The site on ArsR1, the arsenic resistance transcriptional regulator of Pseudomonas putida, poses a mixed chemical problem. Its helices and strands set acidic and basic side chains beside small nonpolar patches, so a binder must cover those patches without stranding the neighboring charges.

Target sequence: MAVRAFPGGHMREILTPPIVFKCLADDTRARMTLLIAREGELCVCELTHALELSQPKISRHLAQLREAGILMDRRKGQWVYYRLHPEVPQWVDAMLKGVVDANQEWLSPDALRLAEMGERPQSPVACA

Starting antibody Fv: VH: QITLKESGPTLVKPTQTLTLTCTFSGFPSSSADLFVSWIRQPPGKALEWLASIWGFGRNFYNPSLKSRLTVTKDTSKNQVVLTMTNMDPVDTATYYCAREFPWALAYWGQGTLVTVSS VL: DIQMTQSPSSLSTSVGDRVTITCRASQDIDNHLAWYQQKPGKAPKLLIYDATNLQSGVASRFSGSGSGTDFTFTISSLQPEDVATYFCQQDFELPLTFGQGTKLEIK

Co-folded model of the target and the binder:
Amino acid sequence: MAVRAFPGGHMREILTPPIVFKCLADDTRARMTLLIAREGELCVCELTHALELSQPKISRHLAQLREAGILMDRRKGQWVYYRLHPEVPQWVDAMLKGVVDANQEWLSPDALRLAEMGERPQSPVACA
Amino acid sequence: QITLKESGPTLVKPTQTLTLTCTFSGFPSSSADLFVSWIRQPPGKALEWLASIWGFGRNFYNPSLKSRLTVTKDTSKNQVVLTMTNMDPVDTATYYCAREFPWALAYWGQGTLVTVSS
Amino acid sequence: DIQMTQSPSSLSTSVGDRVTITCRASQDIDNHLAWYQQKPGKAPKLLIYDATNLQSGVASRFSGSGSGTDFTFTISSLQPEDVATYFCQQDFELPLTFGQGTKLEIK
């Protein structure tokens, strides 16, 4: 697996197709990545509700996606919010768009549970 | 390089609907990390956020204007479109589109002045 | 909605002077504050994000500090090209809100 040094001395894995496919082969990681890409940004509480999984399980999968360089996070108050990493290769972004567009029915249960949370302003209060 | 440009009418009459288009270039036409906001500035006044569109089309609106605003995204044309109904002279302002990257509005269009008068 | 209150509303000072502008949020916004420069007839230019981080390509004389509700923007040594209006903006929650601005002039 190729590793390159980045400015500032941090090492990050280069996102090759096998790395991306392996990371997204898990049902939970695929669903959360597609939901985040679709919505733009989601917090941990939104994902636990949408996927009907415990917070520890959701957090573990998010850590894997963050460490792979697929997602990045930002803290707002007590909650962590996740977005698709802005440095993902364009083909990853295009792949996610195509998967969402072609598999809307497969994601529908998760998307409906998100909608049940009502209006979700981008606010830490909404996740409290 | 990354650019945004606002286009649309510069003069509208009261009660008319304003449609503004933000055309962007220098980044992928389809992007889940694309976060675009519409912001206006009345002459000599503070900036006011109008609307944002995130990801593949998730919309947010300023609550004080929500009934009048619609924002859509057309990634095949690299465009984000703002529609604002029932324009009034108090809506005279320079209208900007701006891109958040990654956490702040780092890229702004030049702005377009829209004057609302009879 | 989170109100952003800036002070002063205007400031006149000399080239080489240290300039300080403050911004207060009506509630705790952690470090989710940005500073912009706007020259007449131009779009805002991002200077500082996340309260303290200098945007790429921005001169090192600009800096930001603070967290929670009280934030400070500083120009360490004012230059002639720094004549502009400066304003803060919070992105902690929607609606995004902006300060009214501080008009900076040279004596």
């Amino acid at each position: 697996m190729a590793v390159r040094a980045f400015p500032g001395g941090h090492m990050r894995e280069i996102l090759t197709p096998p790395i991306v496919f392996k990371c997204l082969a898990d049902d939970t990681r695929a669903r959360m990545t597609l939901l985040i890409a679709r919505e733009g940004e989601l917090c941990v509480c939104e994902l636990t509700h949408a996927l009907e999984l415990s917070q520890p399980k959701i957090s573990r999968h998010l850590a894997q996606l963050r460490e792979a360089g697929i997602l990045m996070d930002r803290r707002k108050g007590q909650w962590v919010y996740y977005r698709l990493h802005p440095e993902v290769p364009q083909w990853v972004d295009a792949m996610l768009k195509g998967v969402v567009d072609a598999n809307q029915e497969w994601l529908s249960p998760d998307a409906l549970r998100l909608a049940e949370m009502g209006e979700r302003p981008q606010s830490p209060v909404a996740c409290a | 390089q990354i650019t945004l440009k606002e286009s649309g009418p510069t003069l509208v009459k009261p009660t008319q609907t304003l449609t503004l288009t933000c055309t962007f270039s220098g980044f992928p036409s389809s992007s889940a990390d694309l976060f675009v906001s519409w912001i206006r500035q009345p002459p000599g006044k503070a900036l006011e956020w109008l609307a944002s569109i995130w990801g593949f089309g998730r919309n947010f609106y300023n609550p004080s204007l929500k009934s009048r605003l619609t924002v859509t995204k057309d990634t095949s044309k690299n465009q984000v479109v703002l529609t604002m109904t029932n324009m009034d002279p108090v809506d005279t302002a320079t209208y900007y589109c701006a891109r958040e990257f990654p956490w702040a509005l780092a890229y702004w269009g030049q702005g377009t002045l829209v004057t609302v008068s009879s | 909605d989170i109100q952003m209150t800036q002070s002063p509303s205007s400031l006149s000072t000399s080239v080489g002077d240290r300039v300080t502008i403050t911004c207060r949020a009506s509630q705790d916004i952690d470090n989710h504050l940005a500073w912009y420069q706007q020259k007449p007839g131009k779009a805002p230019k991002l200077l500082i994000y996340d309260a303290t981080n200098l945007q790429s390509g921005v001169a090192s004389r600009f800096s930001g500090s603070g967290s929670g509700t009280d934030f400070t923007f500083t120009i360490s040594s004012l230059q002639p090209e720094d004549v502009a209006t400066y304003f803060c903006q919070q992105d902690f929650e929607l609606p995004l809100t902006f300060g009214q601005g501080t008009k900076l002039e040279i004596k």

Numbering is sequential along each chain. Binder residues are marked VH or VL, and unmarked residues belong to the target. Every structure and binding effect here is computed rather than measured. Each mutant is compared with the parent sequence, the best design so far.

## Mutant 1: VL N31G

VL Asn31, in CDR-L1, has no lasting contact with the target. Does N31G make a better or a worse binder?

Result: Neither; predicted binding stays comparable, and the parent sequence stands. Glycine makes no lasting contact either, suggesting that this side chain contributes little.

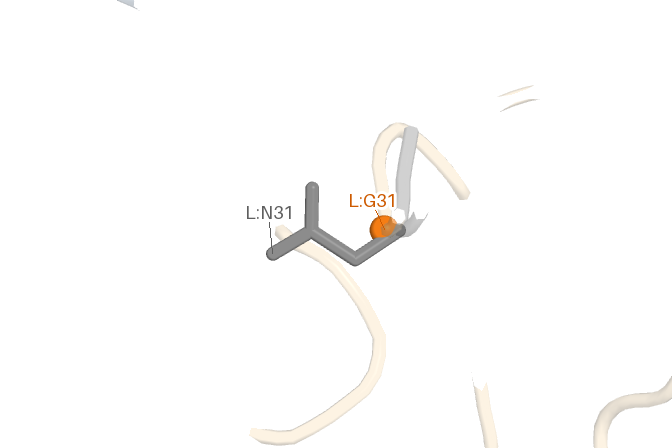
VL N31G has no target residue close enough to draw; close-ups show old side chains gray, new ones orange and target residues blue. Only one of the repeated predictions is pictured each time, with dashes for its possible hydrogen bonds; the text goes by what most predictions agree on, which may be fewer bonds.

## Mutant 2: VL D50L

VL Asp50, in CDR-L2, forms a salt bridge with Arg74. Does D50L improve recognition?

Result: No, predicted recognition worsens. Leucine loses the bridge, and VL His32 also lets go of Arg74. The carboxylate probably both compensates and positions this arginine.

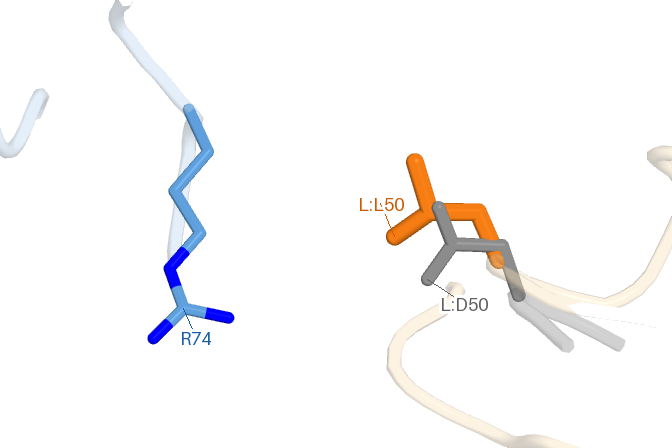
VL D50L is shown with Arg74.

## Mutant 3: VH F35D

VH Phe35, in CDR-H1, rests against Gly40 and Arg83. What is the binding verdict on F35D?

Result: Unfavorable: predicted binding is far weaker, with no reliable binding geometry. Aspartate could in principle pair with arginine, but apparently cannot replace the ring's broad surface.

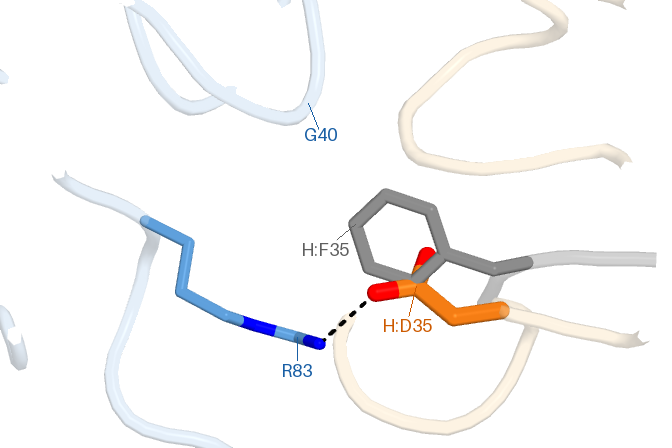
VH F35D is shown with Gly40 and Arg83.

## Mutant 4: VH W103N

VH Trp103, in CDR-H3, lies across Met72, Asp73, Arg74 and Arg83. Is the binder better or worse with W103N?

Result: Far worse in the prediction, and its placement becomes uncertain. A small, polar amide probably cannot span these strands as the indole does.

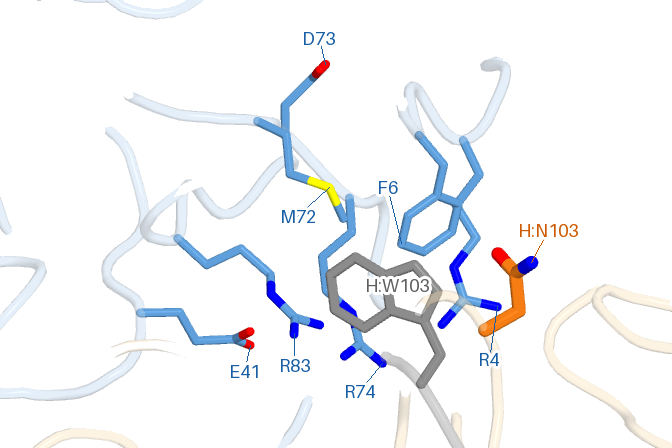
VH W103N is shown with residues including Met72, Asp73, Arg74 and Arg83.

## Mutant 5: VH F56L

VH Phe56, in CDR-H2, contacts Ala37, Arg38, Leu96, Lys97 and Val100, and shares a backbone hydrogen bond with Arg38. Does F56L improve recognition?

Result: No; predicted recognition is about the same, and phenylalanine stays. Leucine loses Leu96 but keeps the other contacts and adds a backbone bond to Ala37, which may compensate.

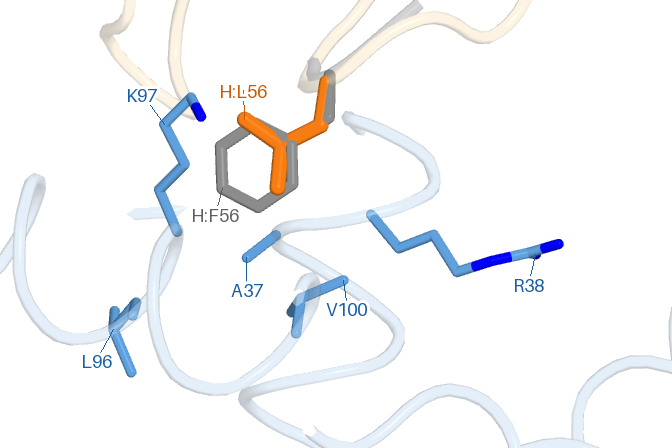
VH F56L is shown with Ala37, Arg38, Leu96, Lys97 and Val100.

## Mutant 6: VH F56V

What is the verdict on F56V, which replaces the same ring on that helical patch?

Result: Unfavorable: modelled binding is far weaker, and no dependable complex emerges. Valine is shorter than leucine and branches nearer the backbone, so it may fall short of the patch or distort the loop.

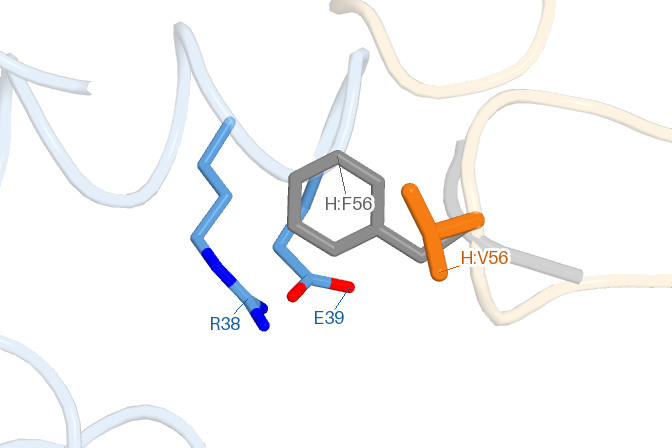
VH F56V is shown with Arg38 and Glu39, the old binder overlaid on the new pose.

## Mutant 7: VH G55Y

VH Gly55, in CDR-H2, just grazes Ala37, Arg38 and Gly40. Does G55Y give a better or a worse binder?

Result: A far worse predicted binder, with no trustworthy placement. There may be no room for a ring, or the loop may need glycine's backbone freedom.

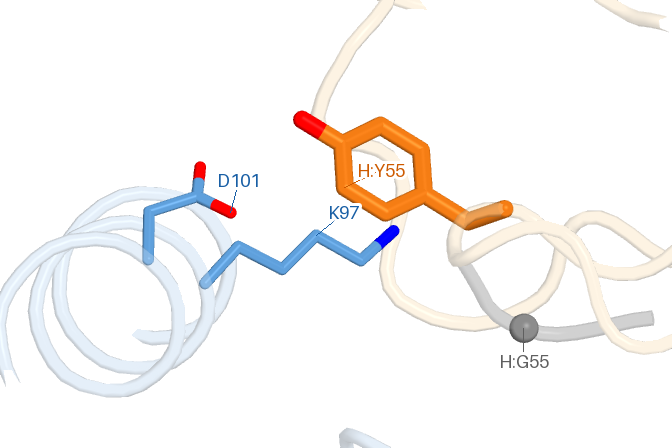
VH G55Y is shown with Lys97 and Asp101, the old binder overlaid on the new pose.

## Mutant 8: VH F35E

Does F35E, replacing the ring beside Gly40 and Arg83, improve recognition?

Result: No, predicted recognition worsens greatly, and the binding geometry is uncertain. Glutamate's longer reach offers no rescue over aspartate, suggesting that this position needs nonpolar bulk rather than negative charge.

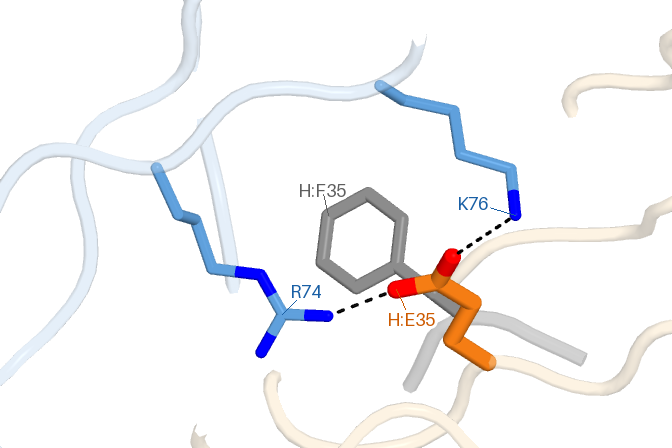
VH F35E is shown with Arg74 and Lys76, the old binder overlaid on the new pose.

## Mutant 9: VL H32N

VL His32, in CDR-L1, leans on Arg74 and Lys76 and hydrogen-bonds to Arg74 and the Arg75 backbone. What is the verdict on H32N?

Result: Unfavorable: weaker predicted binding. Asparagine keeps only the hydrogen bond to Arg74, probably because it lacks the imidazole's reach and flat surface.

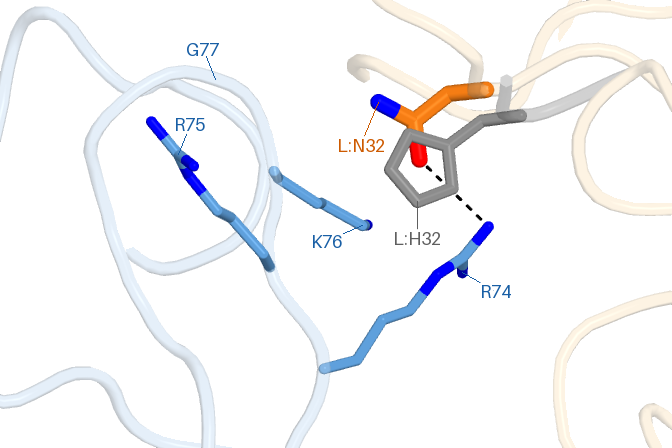
VL H32N is shown with Arg74, Arg75, Lys76 and Gly77.

## Mutant 10: VH S30D

VH Ser30, in CDR-H1, only brushes Asp93 and Lys97. Is the binder better or worse with S30D?

Result: Slightly better in the prediction, so S30D joins the parent sequence. Aspartate settles against Lys97 and forms a salt bridge with it, a plausible source of the small gain.

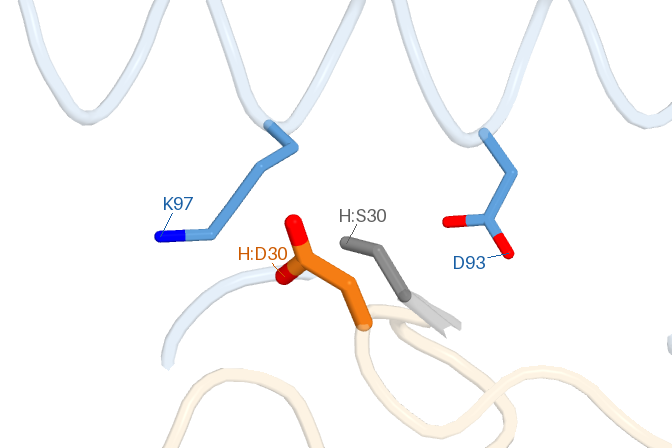
VH S30D is shown with Asp93 and Lys97.

## Mutant 11: VH W103V

Does W103V, replacing the indole over Met72, Asp73, Arg74 and Arg83, improve recognition?

Result: No, predicted recognition worsens sharply, leaving no reliable arrangement. Nonpolar valine shares the fate of polar asparagine, which points to tryptophan's size and shape as what matters.

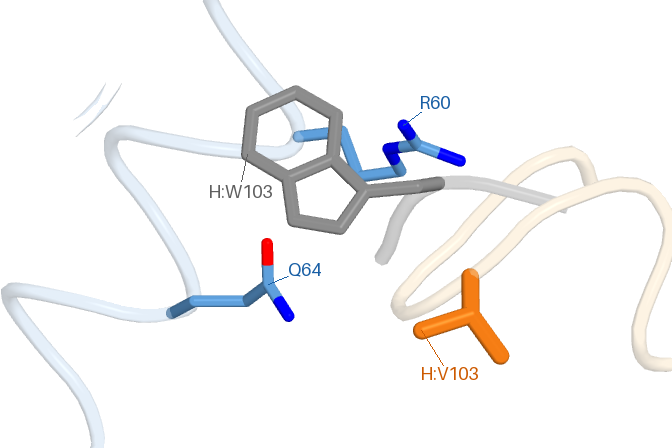
VH W103V is shown with Arg60 and Gln64, the old binder overlaid on the new pose.

## Mutant 12: VL H32Y

VL His32 engages the strand from Arg74 to Lys76. What is the verdict on H32Y?

Result: Unfavorable: far weaker predicted binding. Tyrosine touches more of the strand and reaches Arg4, but loses the hydrogen bond to Arg74, while VH Trp103 leaves Arg83. The larger ring may shift the interface, though the contacts do not explain so large a drop.

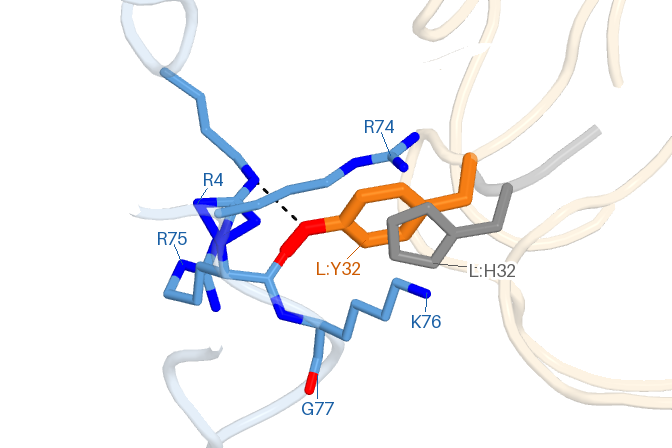
VL H32Y is shown with Arg4 and Arg74 through Gly77.

## Mutant 13: VH F56L

In the parent sequence carrying VH S30D, VH Phe56 still contacts Ala37, Arg38, Leu96, Lys97 and Val100. Does F56L now make a better or a worse binder?

Result: A worse predicted binder. Leucine again loses Leu96 and bonds to the Ala37 backbone, but now VH Pro102 also leaves Met72 and VH Trp103 leaves Asp73. These distant losses may explain why a previously neutral mutation carries a cost.

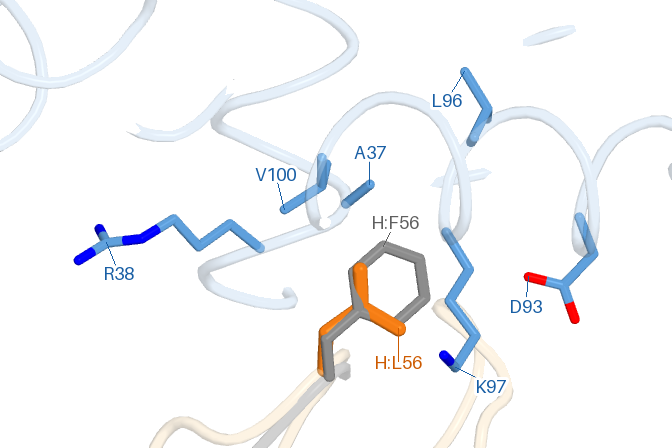
VH F56L is shown with Ala37, Arg38, Asp93, Leu96, Lys97 and Val100.

## Mutant 14: VH F56Y

Does F56Y, adding a hydroxyl to the ring on this same patch, improve recognition?

Result: Yes, predicted recognition improves, and F56Y is carried forward. Tyrosine gives up Leu96 but covers the rest of the patch and hydrogen-bonds to the backbones of Arg38 and Lys97. Its hydroxyl probably supplies the Lys97 bond, anchoring the ring's tip.

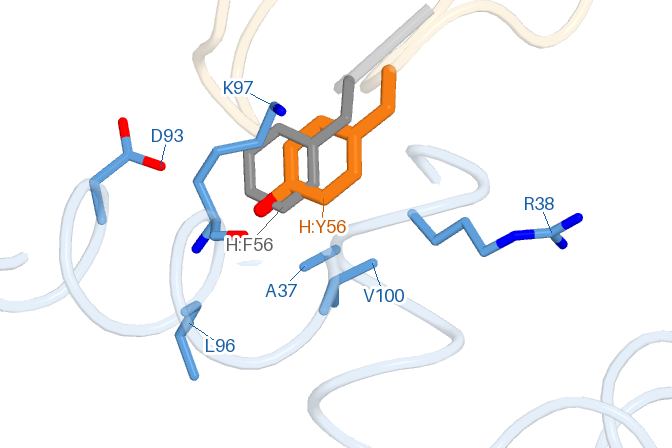
VH F56Y is shown with Ala37, Arg38, Asp93, Leu96, Lys97 and Val100.

## Mutant 15: VH G57Q

VH Gly57, in CDR-H2, makes glancing contact with Arg38. What is the verdict on G57Q?

Result: Indifferent: no real predicted change, so glycine stays. Glutamine hydrogen-bonds to Arg38, but ordering and desolvating a flexible side chain may cancel the benefit.

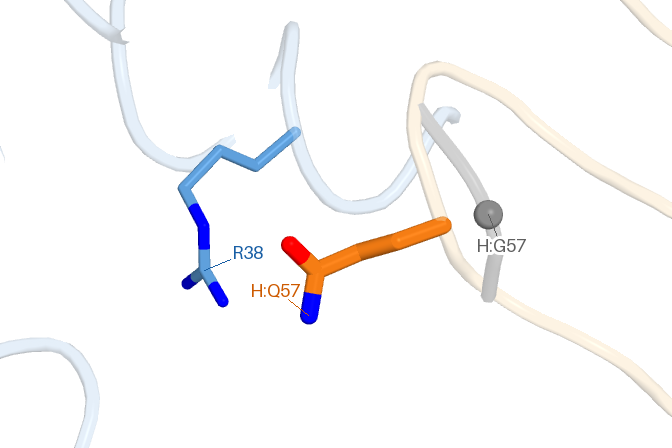
VH G57Q is shown with Arg38.

## Mutant 16: VH S31F

VH Ser31, in CDR-H1, hydrogen-bonds to Asp93. Is the binder better or worse with S31F?

Result: Worse in the prediction. Phenylalanine holds Asp93 through its backbone and reaches Ala37, Leu96, Lys97 and Val100. However, VH Tyr56 loses its Ala37 contact and Lys97 hydrogen bond, so the rings seem to compete for the same patch.

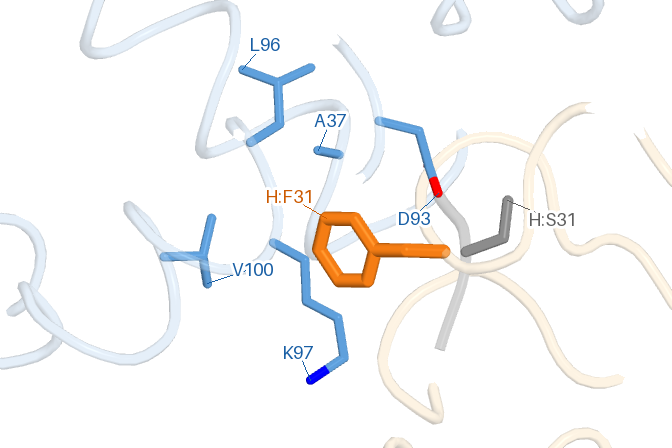
VH S31F is shown with Ala37, Asp93, Leu96, Lys97 and Val100.

## Mutant 17: VH F101Y

VH Phe101, in CDR-H3, sits against Pro86. Does F101Y improve recognition?

Result: Yes, predicted recognition improves slightly, and F101Y enters the parent sequence. Tyrosine keeps the Pro86 contact and hydrogen-bonds to Glu87, apparently gaining a polar partner without sacrificing fit.

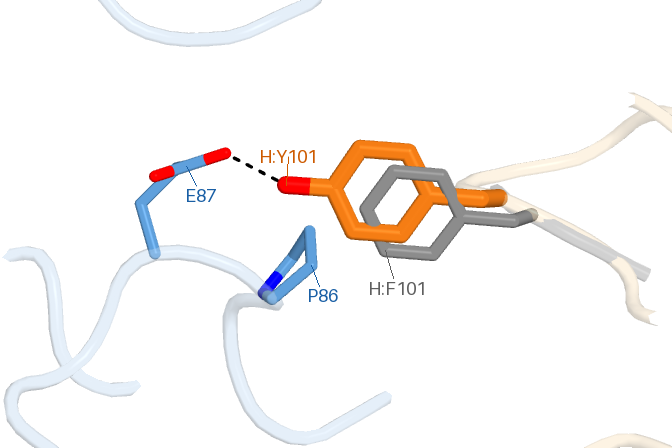
VH F101Y is shown with Pro86 and Glu87.

## Mutant 18: VL H32Q

VL His32 now rests on Arg74 and hydrogen-bonds to it and to the Arg75 backbone. What is the verdict on H32Q?

Result: Unfavorable: weaker predicted binding. Glutamine bonds to Arg74 and touches Lys76, but loses the Arg74 packing and the Arg75 bond. As with asparagine, an amide seems to do only part of histidine's job.

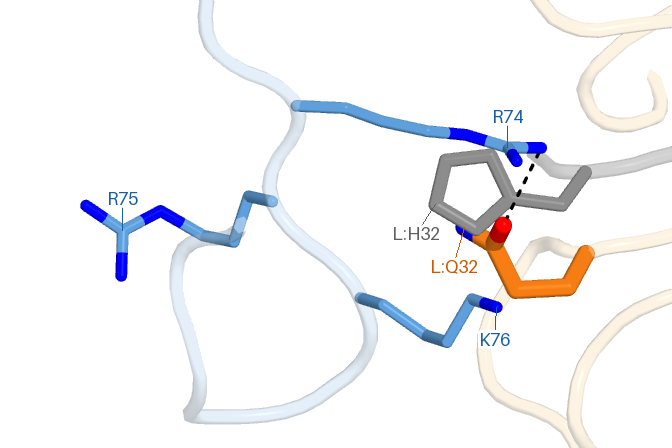
VL H32Q is shown with Arg74, Arg75 and Lys76.

## Mutant 19: VH Y56L

VH Tyr56 covers Ala37, Arg38, Lys97 and Val100 and bonds to the Arg38 and Lys97 backbones. Does Y56L make a better or a worse binder?

Result: A slightly worse predicted binder, so tyrosine stays. Leucine covers the same residues and adds a backbone bond to Ala37, but the missing Lys97 bond probably tips the balance.

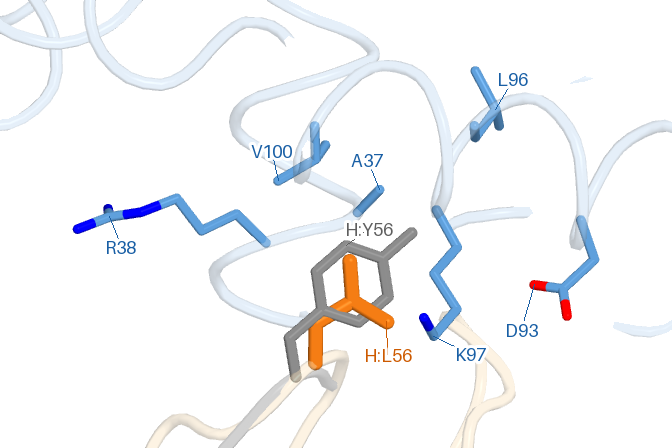
VH Y56L is shown with Ala37, Arg38, Asp93, Leu96, Lys97 and Val100.

## What the target wants

The best design carries VH S30D+F56Y+F101Y. It is predicted to bind far better than the starting Fv, with a confidently modelled interface.

Final sequence: VH: QITLKESGPTLVKPTQTLTLTCTFSGFPSDSADLFVSWIRQPPGKALEWLASIWGYGRNFYNPSLKSRLTVTKDTSKNQVVLTMTNMDPVDTATYYCAREYPWALAYWGQGTLVTVSS VL: DIQMTQSPSSLSTSVGDRVTITCRASQDIDNHLAWYQQKPGKAPKLLIYDATNLQSGVASRFSGSGSGTDFTFTISSLQPEDVATYFCQQDFELPLTFGQGTKLEIK

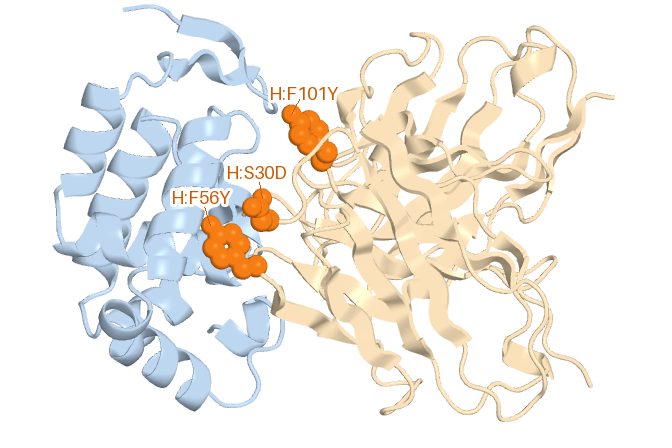
The final complex shows the target in pale blue, the binder in pale orange and the mutated side chains as orange spheres.

The predictions favor an aromatic core: VH Phe35 against Gly40 and Arg83, VH Trp103 across the strands, and VH Tyr56 on the helical patch. Tyrosine is preferred to phenylalanine at VH 56 and 101, where its hydroxyl can find a partner. Around Arg74, they favor an acid at VL 50 and histidine at VL 32. Aspartate at VH 30 helps slightly beside Lys97, although the final model retains that contact without the salt bridge.

They disfavor acids at VH 35, small side chains at VH 103, valine at VH 56, a bulky replacement for VH Gly55, and amides or tyrosine at VL 32. A ring at VH 31 also fares poorly: added contacts are most likely to help predicted binding when they leave the existing anchors in place.